Biochemist: What is the target, and where is the site?

Structural biologist: It is an archaeal NFACT RNA-binding domain-containing protein, possibly just one domain of it. The site is mostly strands and loops, mixing charged and hydrophobic side chains. Every structure and binding outcome here is computed rather than measured.

Biochemist: The target sequence is: MKFREILTDRGTIIFAGRNARNNEELVKQARKEEEVFHTDAPGSPFVNIKGKVCREDLKKAAIFCAAYSKDWKKNKSDIVVHRFKGKDIYKDTGMKIGTFGVKKLKSIKVKKKDIQEFLKRWEVI

The starting binder, a nanobody, is: EVQLVESGGGLVQPGGSLRLSCAASGFTLSEYIMSWVRQAPGKGLEWIGRIDDGGFTKYNPSLKSLVTISRDNSKNTLYLQMNSLRAEDTATYYCARLDVILGDGPLNDLAGLKYWGQGTTVTVSS

Predicted complex (target, then binder):
Amino acid sequence: MKFREILTDRGTIIFAGRNARNNEELVKQARKEEEVFHTDAPGSPFVNIKGKVCREDLKKAAIFCAAYSKDWKKNKSDIVVHRFKGKDIYKDTGMKIGTFGVKKLKSIKVKKKDIQEFLKRWEVI
Amino acid sequence: EVQLVESGGGLVQPGGSLRLSCAASGFTLSEYIMSWVRQAPGKGLEWIGRIDDGGFTKYNPSLKSLVTISRDNSKNTLYLQMNSLRAEDTATYYCARLDVILGDGPLNDLAGLKYWGQGTTVTVSS
């Protein structure tokens, strides 16, 4: 199954998982220094920015993550998104498919209007 | 060595207020999600709430009106303010450092708590 994907104006590829199994595949291919995102609530895509990042890529990836989350579908409100590195993701024995532990992270509040604008403007494959 | 030391517990009258402290050492508290949890005598663990690296808080809905979590990064210390205390709030209170568990399905707010303090006991009694 292919990831959801956007290509930024700078040519940066951002992947998002479609389901729990696809999130497993996304996390497995994320390089240790690459940025990864997931909402604070369950039912989120994991999102991975490929390669070097700029500030705008980080913002776009956080919005992308929020836009396809169950939290957005249910609440249509501002969403807290976690940002972390591939190296800080781990999987202990017994964790379900699509579930991971994250050691160290930063949190970003994504505004409702930015999610709405993203969904109007971006073609997501 | 990661250490968490709770303090500020004791005996308090019903309707009273109390502020608990959690001194962290061996790590920078503001780089992690920190939680408060309690355990009443003979009961299971109950999640109170958490504060993330950006200062965003989330609370157990049943306790939200009674508690406030804050921190002082210069002192590497986490706080729990409790108001309008009742006999049912009698418990041992713990702070904990959270490794966040992310994924699908219901996530237990107690999941990922890796480091726990020894606890501080609050007794609410006349």
């Amino acid at each position: 199954m292919k990831f959801r994907e956007i290509l930024t104006d700078r040519g940066t590829i951002i992947f998002a998982g479609r389901n729990a199994r696809n999130n497993e595949e996304l996390v497995k291919q994320a390089r240790k220094e690459e940025e990864v995102f997931h909402t604070d609530a369950p039912g989120s895509p994991f999102v991975n920015i490929k390669g070097k990042v700029c500030r705008e890529d980080l913002k776009k990836a956080a919005i992308f993550c929020a836009a396809y989350s169950k939290d957005w579908k249910k609440n249509k409100s501002d969403i807290v998104v976690h940002r972390f590195k591939g190296k800080d993701i781990y999987k202990d024995t017994g964790m379900k498919i699509g579930t991971f532990g994250v050691k160290k992270l930063k949190s970003i509040k994504v505004k409702k209007k930015d999610i709405q604008e993203f969904l109007k403007r971006w073609e997501v494959i | 060595e990661v250490q968490l030391v709770e303090s500020g517990g004791g005996l308090v009258q019903p309707g009273g207020s109390l502020r608990l402290s959690c001194a962290a050492s061996g790590f920078t508290l503001s780089e992690y999600i920190m939680s408060w949890v309690r355990q009443a005598p003979g009961k299971g663990l109950e999640w109170i709430g958490r504060i993330d690296d950006g200062g965003f808080t989330k609370y157990n809905p049943s306790l939200k009106s009674l508690v406030t979590i804050s921190r002082d990064n210069s002192k590497n210390t986490l706080y729990l303010q409790m108001n309008s205390l009742r006999a049912e709030d009698t418990a041992t209170y713990y702070c904990a450092r959270l490794d966040v568990i992310l994924g699908d399905g219901p996530l237990n707010d107690l999941a990922g708590l890796k480091y726990w303090g020894q606890g501080t006991t609050v007794t609410v009694s006349s």

Numbering is sequential along each chain, with no antibody scheme. What does D104N do in CDR3?

Structural biologist: Predicted binding is essentially unchanged. The swap removes a negative charge, but neither version can be placed reliably on the target, so there are no contacts to compare. The start remains the incumbent, our best design so far.

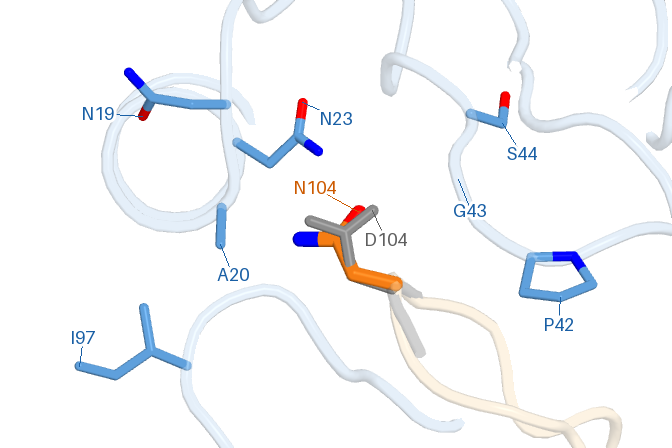
D104N, with the old side chain gray, the new one orange and target residues blue, including Ala20, Pro42 and Gly43. The close-ups each come from a single predicted structure, whose polar contacts are dashed; the discussion ignores those that don't recur across predictions.

Biochemist: And R50K, in CDR2?

Structural biologist: Again, predicted binding is about the same. Lysine keeps the positive charge, and the nanobody's placement stays uncertain.

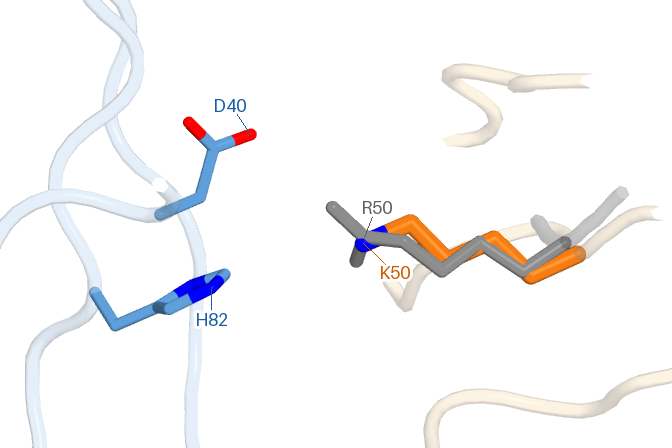
R50K, with target Asp40 and His82.

Biochemist: What about G105E, in CDR3?

Structural biologist: Predicted binding is greatly improved, and this becomes the incumbent. The binder now has a credible pose, in which its Glu105 lies against target Lys96 and forms a salt bridge. That charge pairing may anchor CDR3, and replacing glycine may also steady the loop.

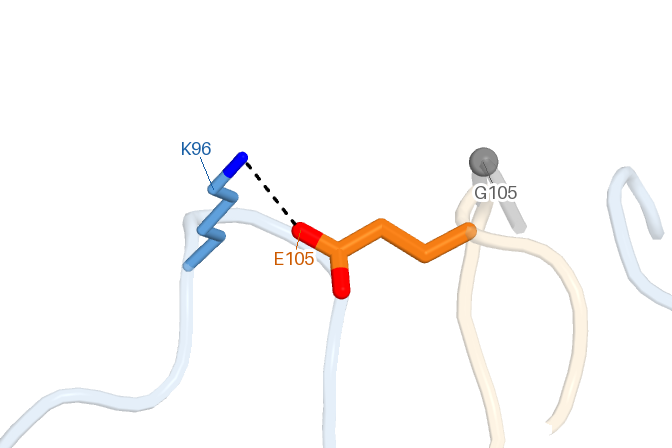
G105E, with target Lys96.

Biochemist: With Glu105 kept, how does D104Q/P106G fare?

Structural biologist: It scores below the incumbent. Binder Asp104 skims target Ala20 and the loops around Gly43 and Thr99, whereas glutamine settles against Ala20 alone. Glycine, like proline, just grazes target Pro42, and binder Asp53 loses its packing against target Ser107. Losing proline may loosen CDR3, but the swaps cannot be separated.

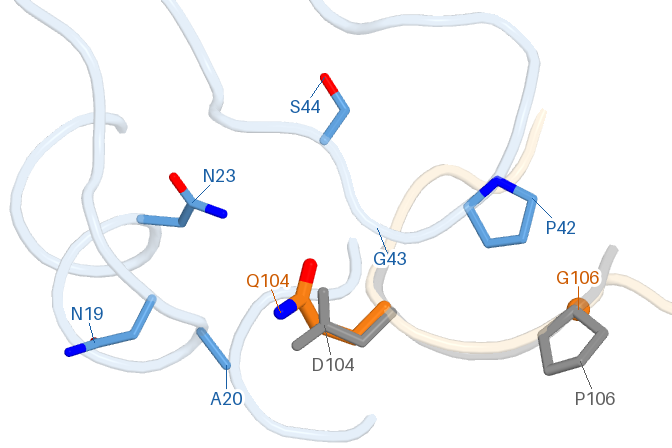
D104Q/P106G, with target Ala20, Pro42, Gly43 and Ser44.

Biochemist: What happens with K114M, late in CDR3?

Structural biologist: Predicted binding is effectively unchanged, so the incumbent stays. A salt bridge to target Asp92 gives way to faint contact with target Tyr90, suggesting that the bridge is dispensable in this design.

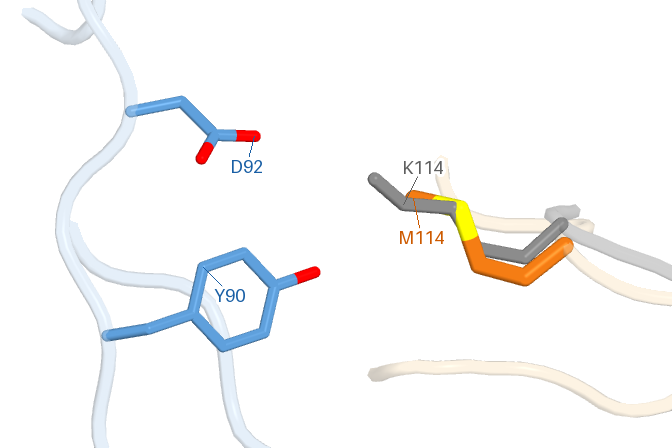
K114M, with target Tyr90 and Asp92.

Biochemist: And I33V/R50K, across CDR1 and CDR2?

Structural biologist: Computed binding goes down. Lysine preserves arginine's salt bridge to target Asp40, but the shorter valine hardly reaches target Leu105, where isoleucine rests. Binder Glu31, Tyr32 and Asp99 also lose packing against target Lys103 or Lys104. Looser packing is a plausible cause, though either swap could contribute.

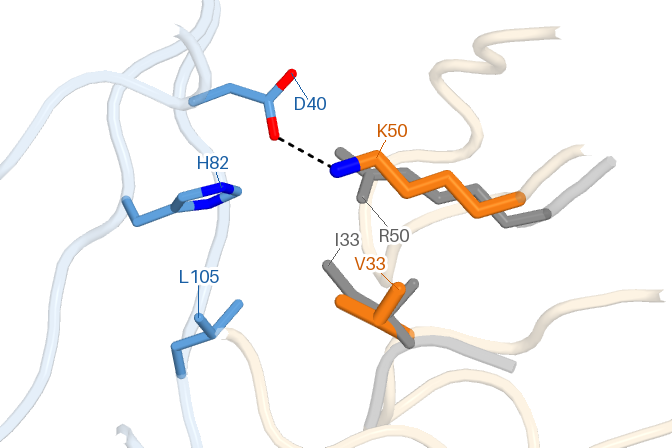
I33V/R50K, with target Asp40, His82 and Leu105.

Biochemist: How about F56E/I101L?

Structural biologist: The pair is predicted to impair binding. In CDR2, Phe56 leans on target Lys109, while glutamate finds no lasting partner. In CDR3, leucine keeps isoleucine's light contact around target Phe100 but loses Tyr90 and Thr99. Binder Leu102 gains packing against target His82, which apparently does not compensate.

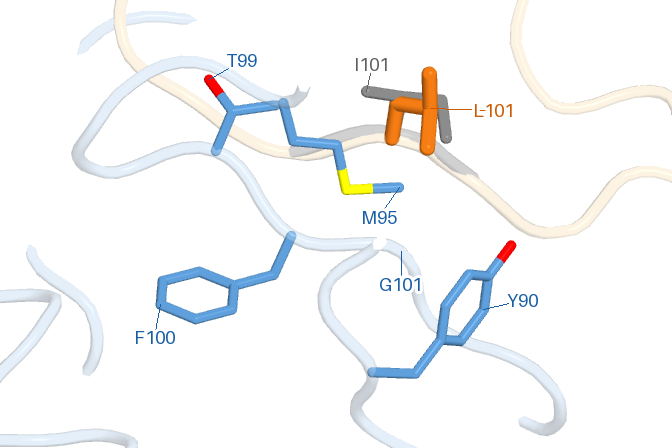
I101L, with target Tyr90, Met95, Thr99, Phe100 and Gly101.

Biochemist: What does L102H do in CDR3?

Structural biologist: Predicted affinity is higher, making this the incumbent. Leucine sits against target His38, Phe84 and Val102, with a backbone hydrogen bond to Phe100. Histidine keeps all that, adds packing with target Asp40, Phe46 and His82, and hydrogen-bonds to His38, His82 and the Thr39 backbone. Binder Val100 also meets target His82. The pocket is partly polar, which probably suits a ring that can both pack and hydrogen-bond.

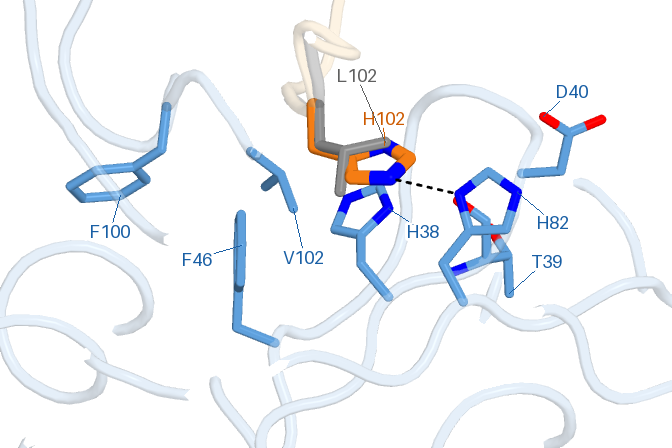
L102H, with target His38, Thr39, Asp40, Phe46 and His82.

Biochemist: With His102 in the binder, what about K114V?

Structural biologist: Predicted binding is reduced. The salt bridge to target Asp92 disappears, and the short, branched valine makes no persistent contact in its place.

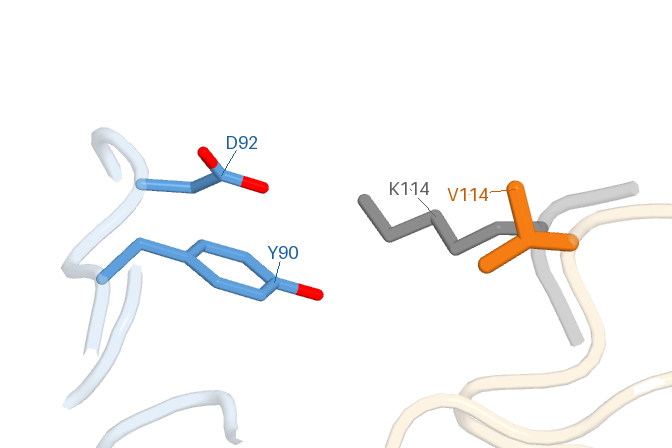
K114V, with target Tyr90 and Asp92.

Biochemist: And K114L?

Structural biologist: That also scores below the incumbent. Leucine gives up the bridge and only brushes target Tyr90. Methionine does the same without penalty, albeit in an earlier incumbent, so these contacts alone do not explain the difference.

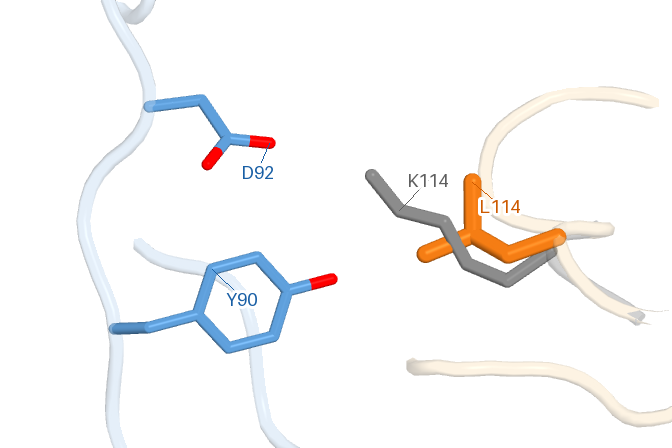
K114L, with target Tyr90 and Asp92.

Biochemist: What comes of H102L/D104S?

Structural biologist: Computed binding drops sharply. Leucine forfeits histidine's side-chain hydrogen bonds, and binder Val100 parts from target His82. Serine, like aspartate, makes only glancing contacts around target Pro42 and Gly43. The drop exceeds the earlier gain from histidine, hinting that serine costs something too.

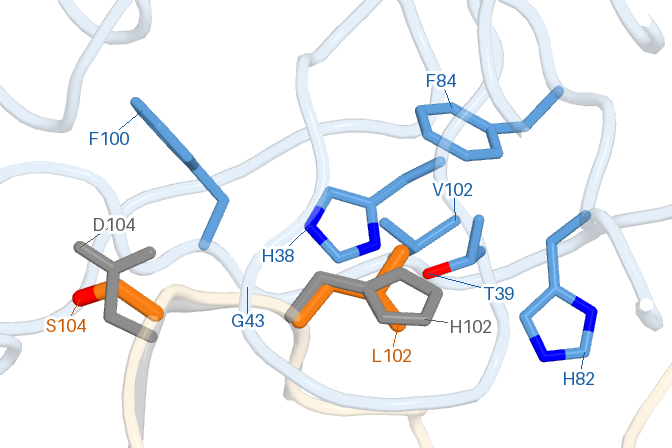
H102L/D104S, with target His38, Gly43, His82 and Phe84.

Biochemist: How does I33M do in CDR1?

Structural biologist: Predicted affinity is lower. Methionine trades isoleucine's packing against target Leu105 for marginal contact with His82. Binder Phe56 gains contact with target Ser107, but binder His102 loses it with target Val102. Isoleucine's branched shape may fit better here.

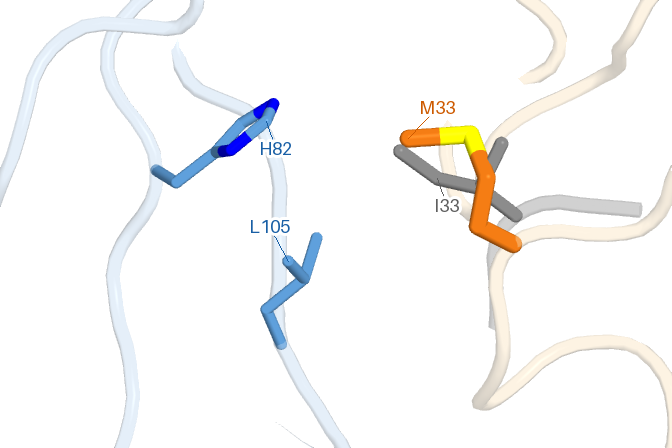
I33M, with target His82 and Leu105.

Biochemist: And D53Q/D104S?

Structural biologist: Predicted binding is greatly reduced. In the incumbent, CDR2's Asp53 lies against target Lys106 and Ser107 and hydrogen-bonds to the latter, while binder Asp104 makes only light contacts. The variant has no dependable pose. Disturbing the Ser107 bonds might matter, but D104S appears in another large loss, so glutamine cannot take sole blame.

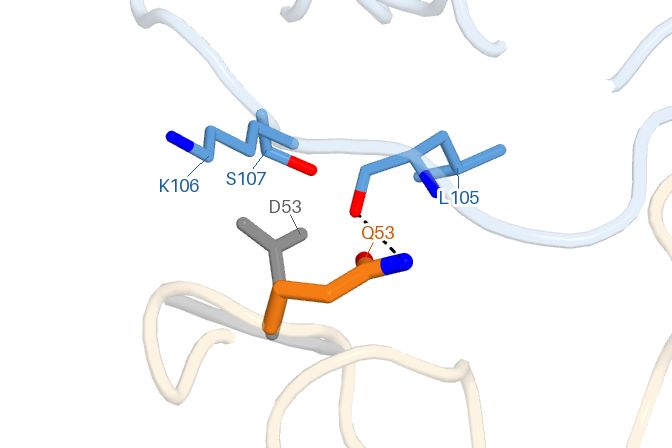
D53Q, with target Leu105, Lys106 and Ser107.

Biochemist: What about Y32W/I101W?

Structural biologist: It scores far below the incumbent. In CDR1, Tyr32 contacts target Lys103 and Lys104, whereas tryptophan keeps only Lys103. Binder Trp101 presses on target Met95 in place of isoleucine's scattered light contacts, and binder Phe56 picks up target Lys109. The larger rings may fit poorly, though neither is tested alone.

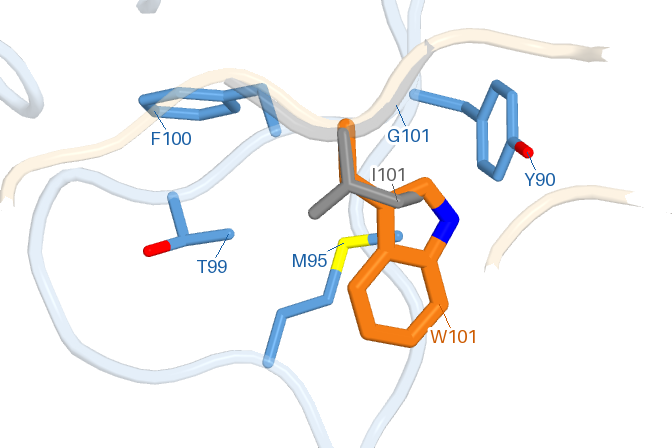
I101W, with target Tyr90, Met95 and Phe100.

Biochemist: And D53I/H102L?

Structural biologist: Computed binding goes up, and both swaps enter the incumbent. Binder Ile53 gives up aspartate's hydrogen bonds to target Ser107, lies along Lys104, Leu105 and Lys106, and pairs its backbone with Leu105. Binder Ile33 and Asp52 gain packing along this stretch, while Glu31 and Tyr32 lose some. Binder Leu102 occupies its pocket without histidine's side-chain hydrogen bonds.

Only D53I separates this design from the earlier G105E incumbent, so the advance over that one belongs to isoleucine. It probably suits the target's leucine and the hydrocarbon stems of the lysines.

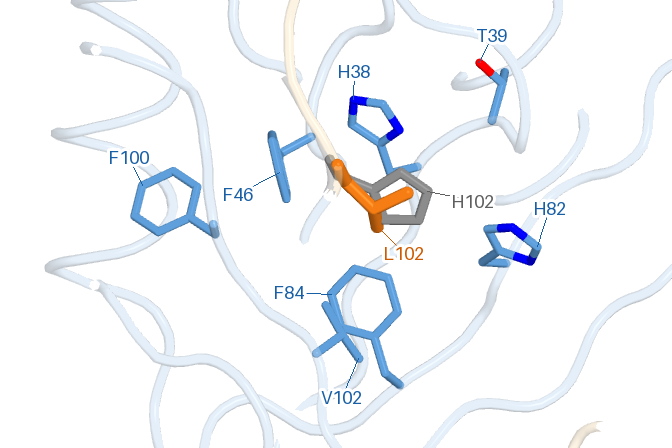
H102L, with target His38, His82, Phe84 and Val102.

Biochemist: From there, what does V100A do in CDR3?

Structural biologist: It is predicted to impair binding. Alanine retains the backbone hydrogen bond to target Val102 but loses valine's contact with target Leu105. Binder Ile33 also loses packing against target Lys103 and Lys104. Despite gains elsewhere, including a hydrogen bond from binder Arg50 to target His82, valine's hydrophobic bulk seems to matter.

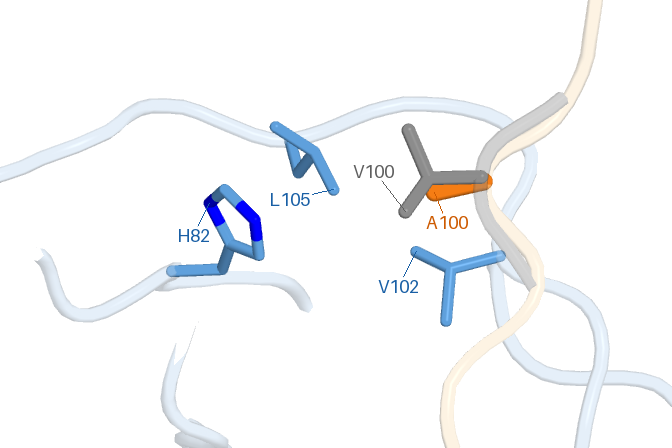
V100A, with target His82, Val102 and Leu105.

Biochemist: How about D52S, in CDR2?

Structural biologist: Predicted affinity is much lower. Binder Asp52 nestles against target Leu105 and Lys106 and hydrogen-bonds to both the side chain and backbone of Ser107. With serine, no reliable placement emerges. Perhaps the shorter, neutral side chain cannot maintain that anchor.

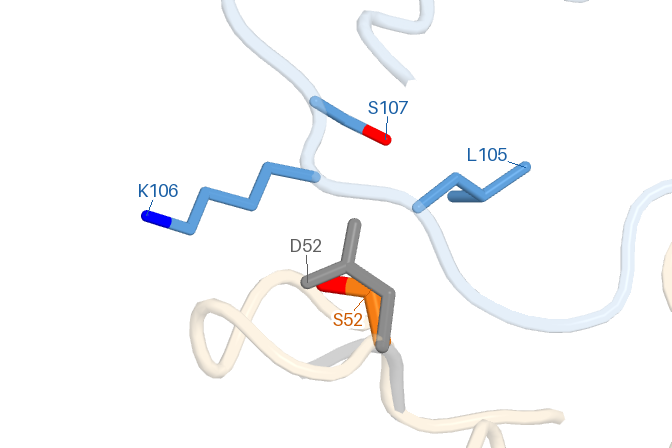
D52S laid onto the earlier design's pose, with target Leu105, Lys106 and Ser107.

Biochemist: And F56L/D99L?

Structural biologist: Computed binding goes down steeply. Binder Phe56 rests on target Val80 and Ser107, while leucine reaches only Ser107. In CDR3, Leu99 keeps contact with target Val102 and Lys103 and adds Gly101, but loses aspartate's packing and hydrogen bond with Tyr90. Binder Lys114 loses its bond to that tyrosine too. The missing ring, the lost polar contacts or both could be responsible.

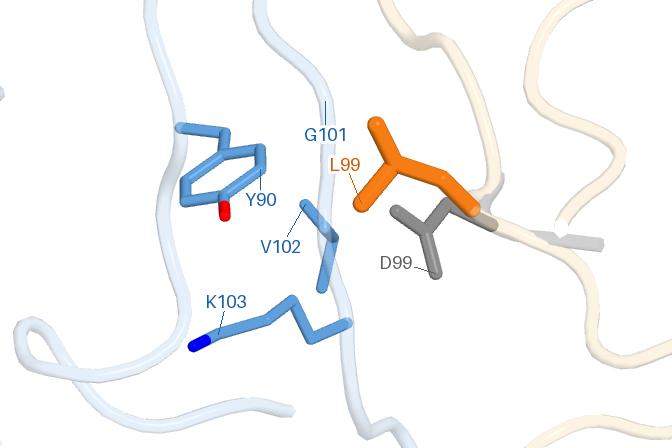
D99L, with target Tyr90, Gly101, Val102 and Lys103.

Biochemist: Which design is best overall?

Structural biologist: The one carrying D53I/G105E, with binder position 102 back at its original leucine. It scores far above the start, and its interface is predicted with confidence.

Its sequence is: EVQLVESGGGLVQPGGSLRLSCAASGFTLSEYIMSWVRQAPGKGLEWIGRIDIGGFTKYNPSLKSLVTISRDNSKNTLYLQMNSLRAEDTATYYCARLDVILGDEPLNDLAGLKYWGQGTTVTVSS

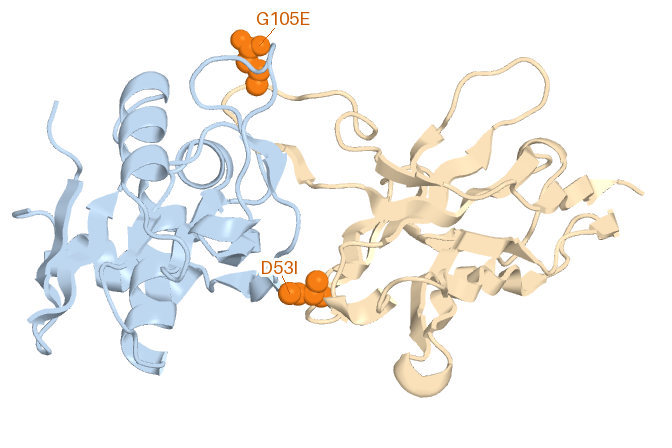
The whole final complex, with the target pale blue, the binder pale orange and the D53I/G105E side chains as orange spheres.

Biochemist: So what does this target want from a binder?

Structural biologist: The predictions favor branched hydrophobic side chains around target Leu105, supplied by binder Ile33, Ile53 and Val100. They also favor binder Asp52 hydrogen-bonding to target Ser107, and binder Glu105 pairing with target Lys96. Binder position 102 accepts leucine, though histidine does better in the direct comparison and is untested alongside Ile53.

The modelled interface also uses CDR3 backbone bonds to target Gly43, Phe100 and Val102. Around these, binder Arg50 and Lys58 pair with target Asp40, binder Lys114 with target Asp92, and binder Asp99 with target Tyr90.

In the binder, the predictions argue against shrinking Asp52 or Val100, putting methionine at 33, or putting valine or leucine at 114. Tryptophans at 32 and 101 and replacements of Phe56, Asp99, Asp104 or Pro106 also look unfavorable, although those warnings rest on combined swaps.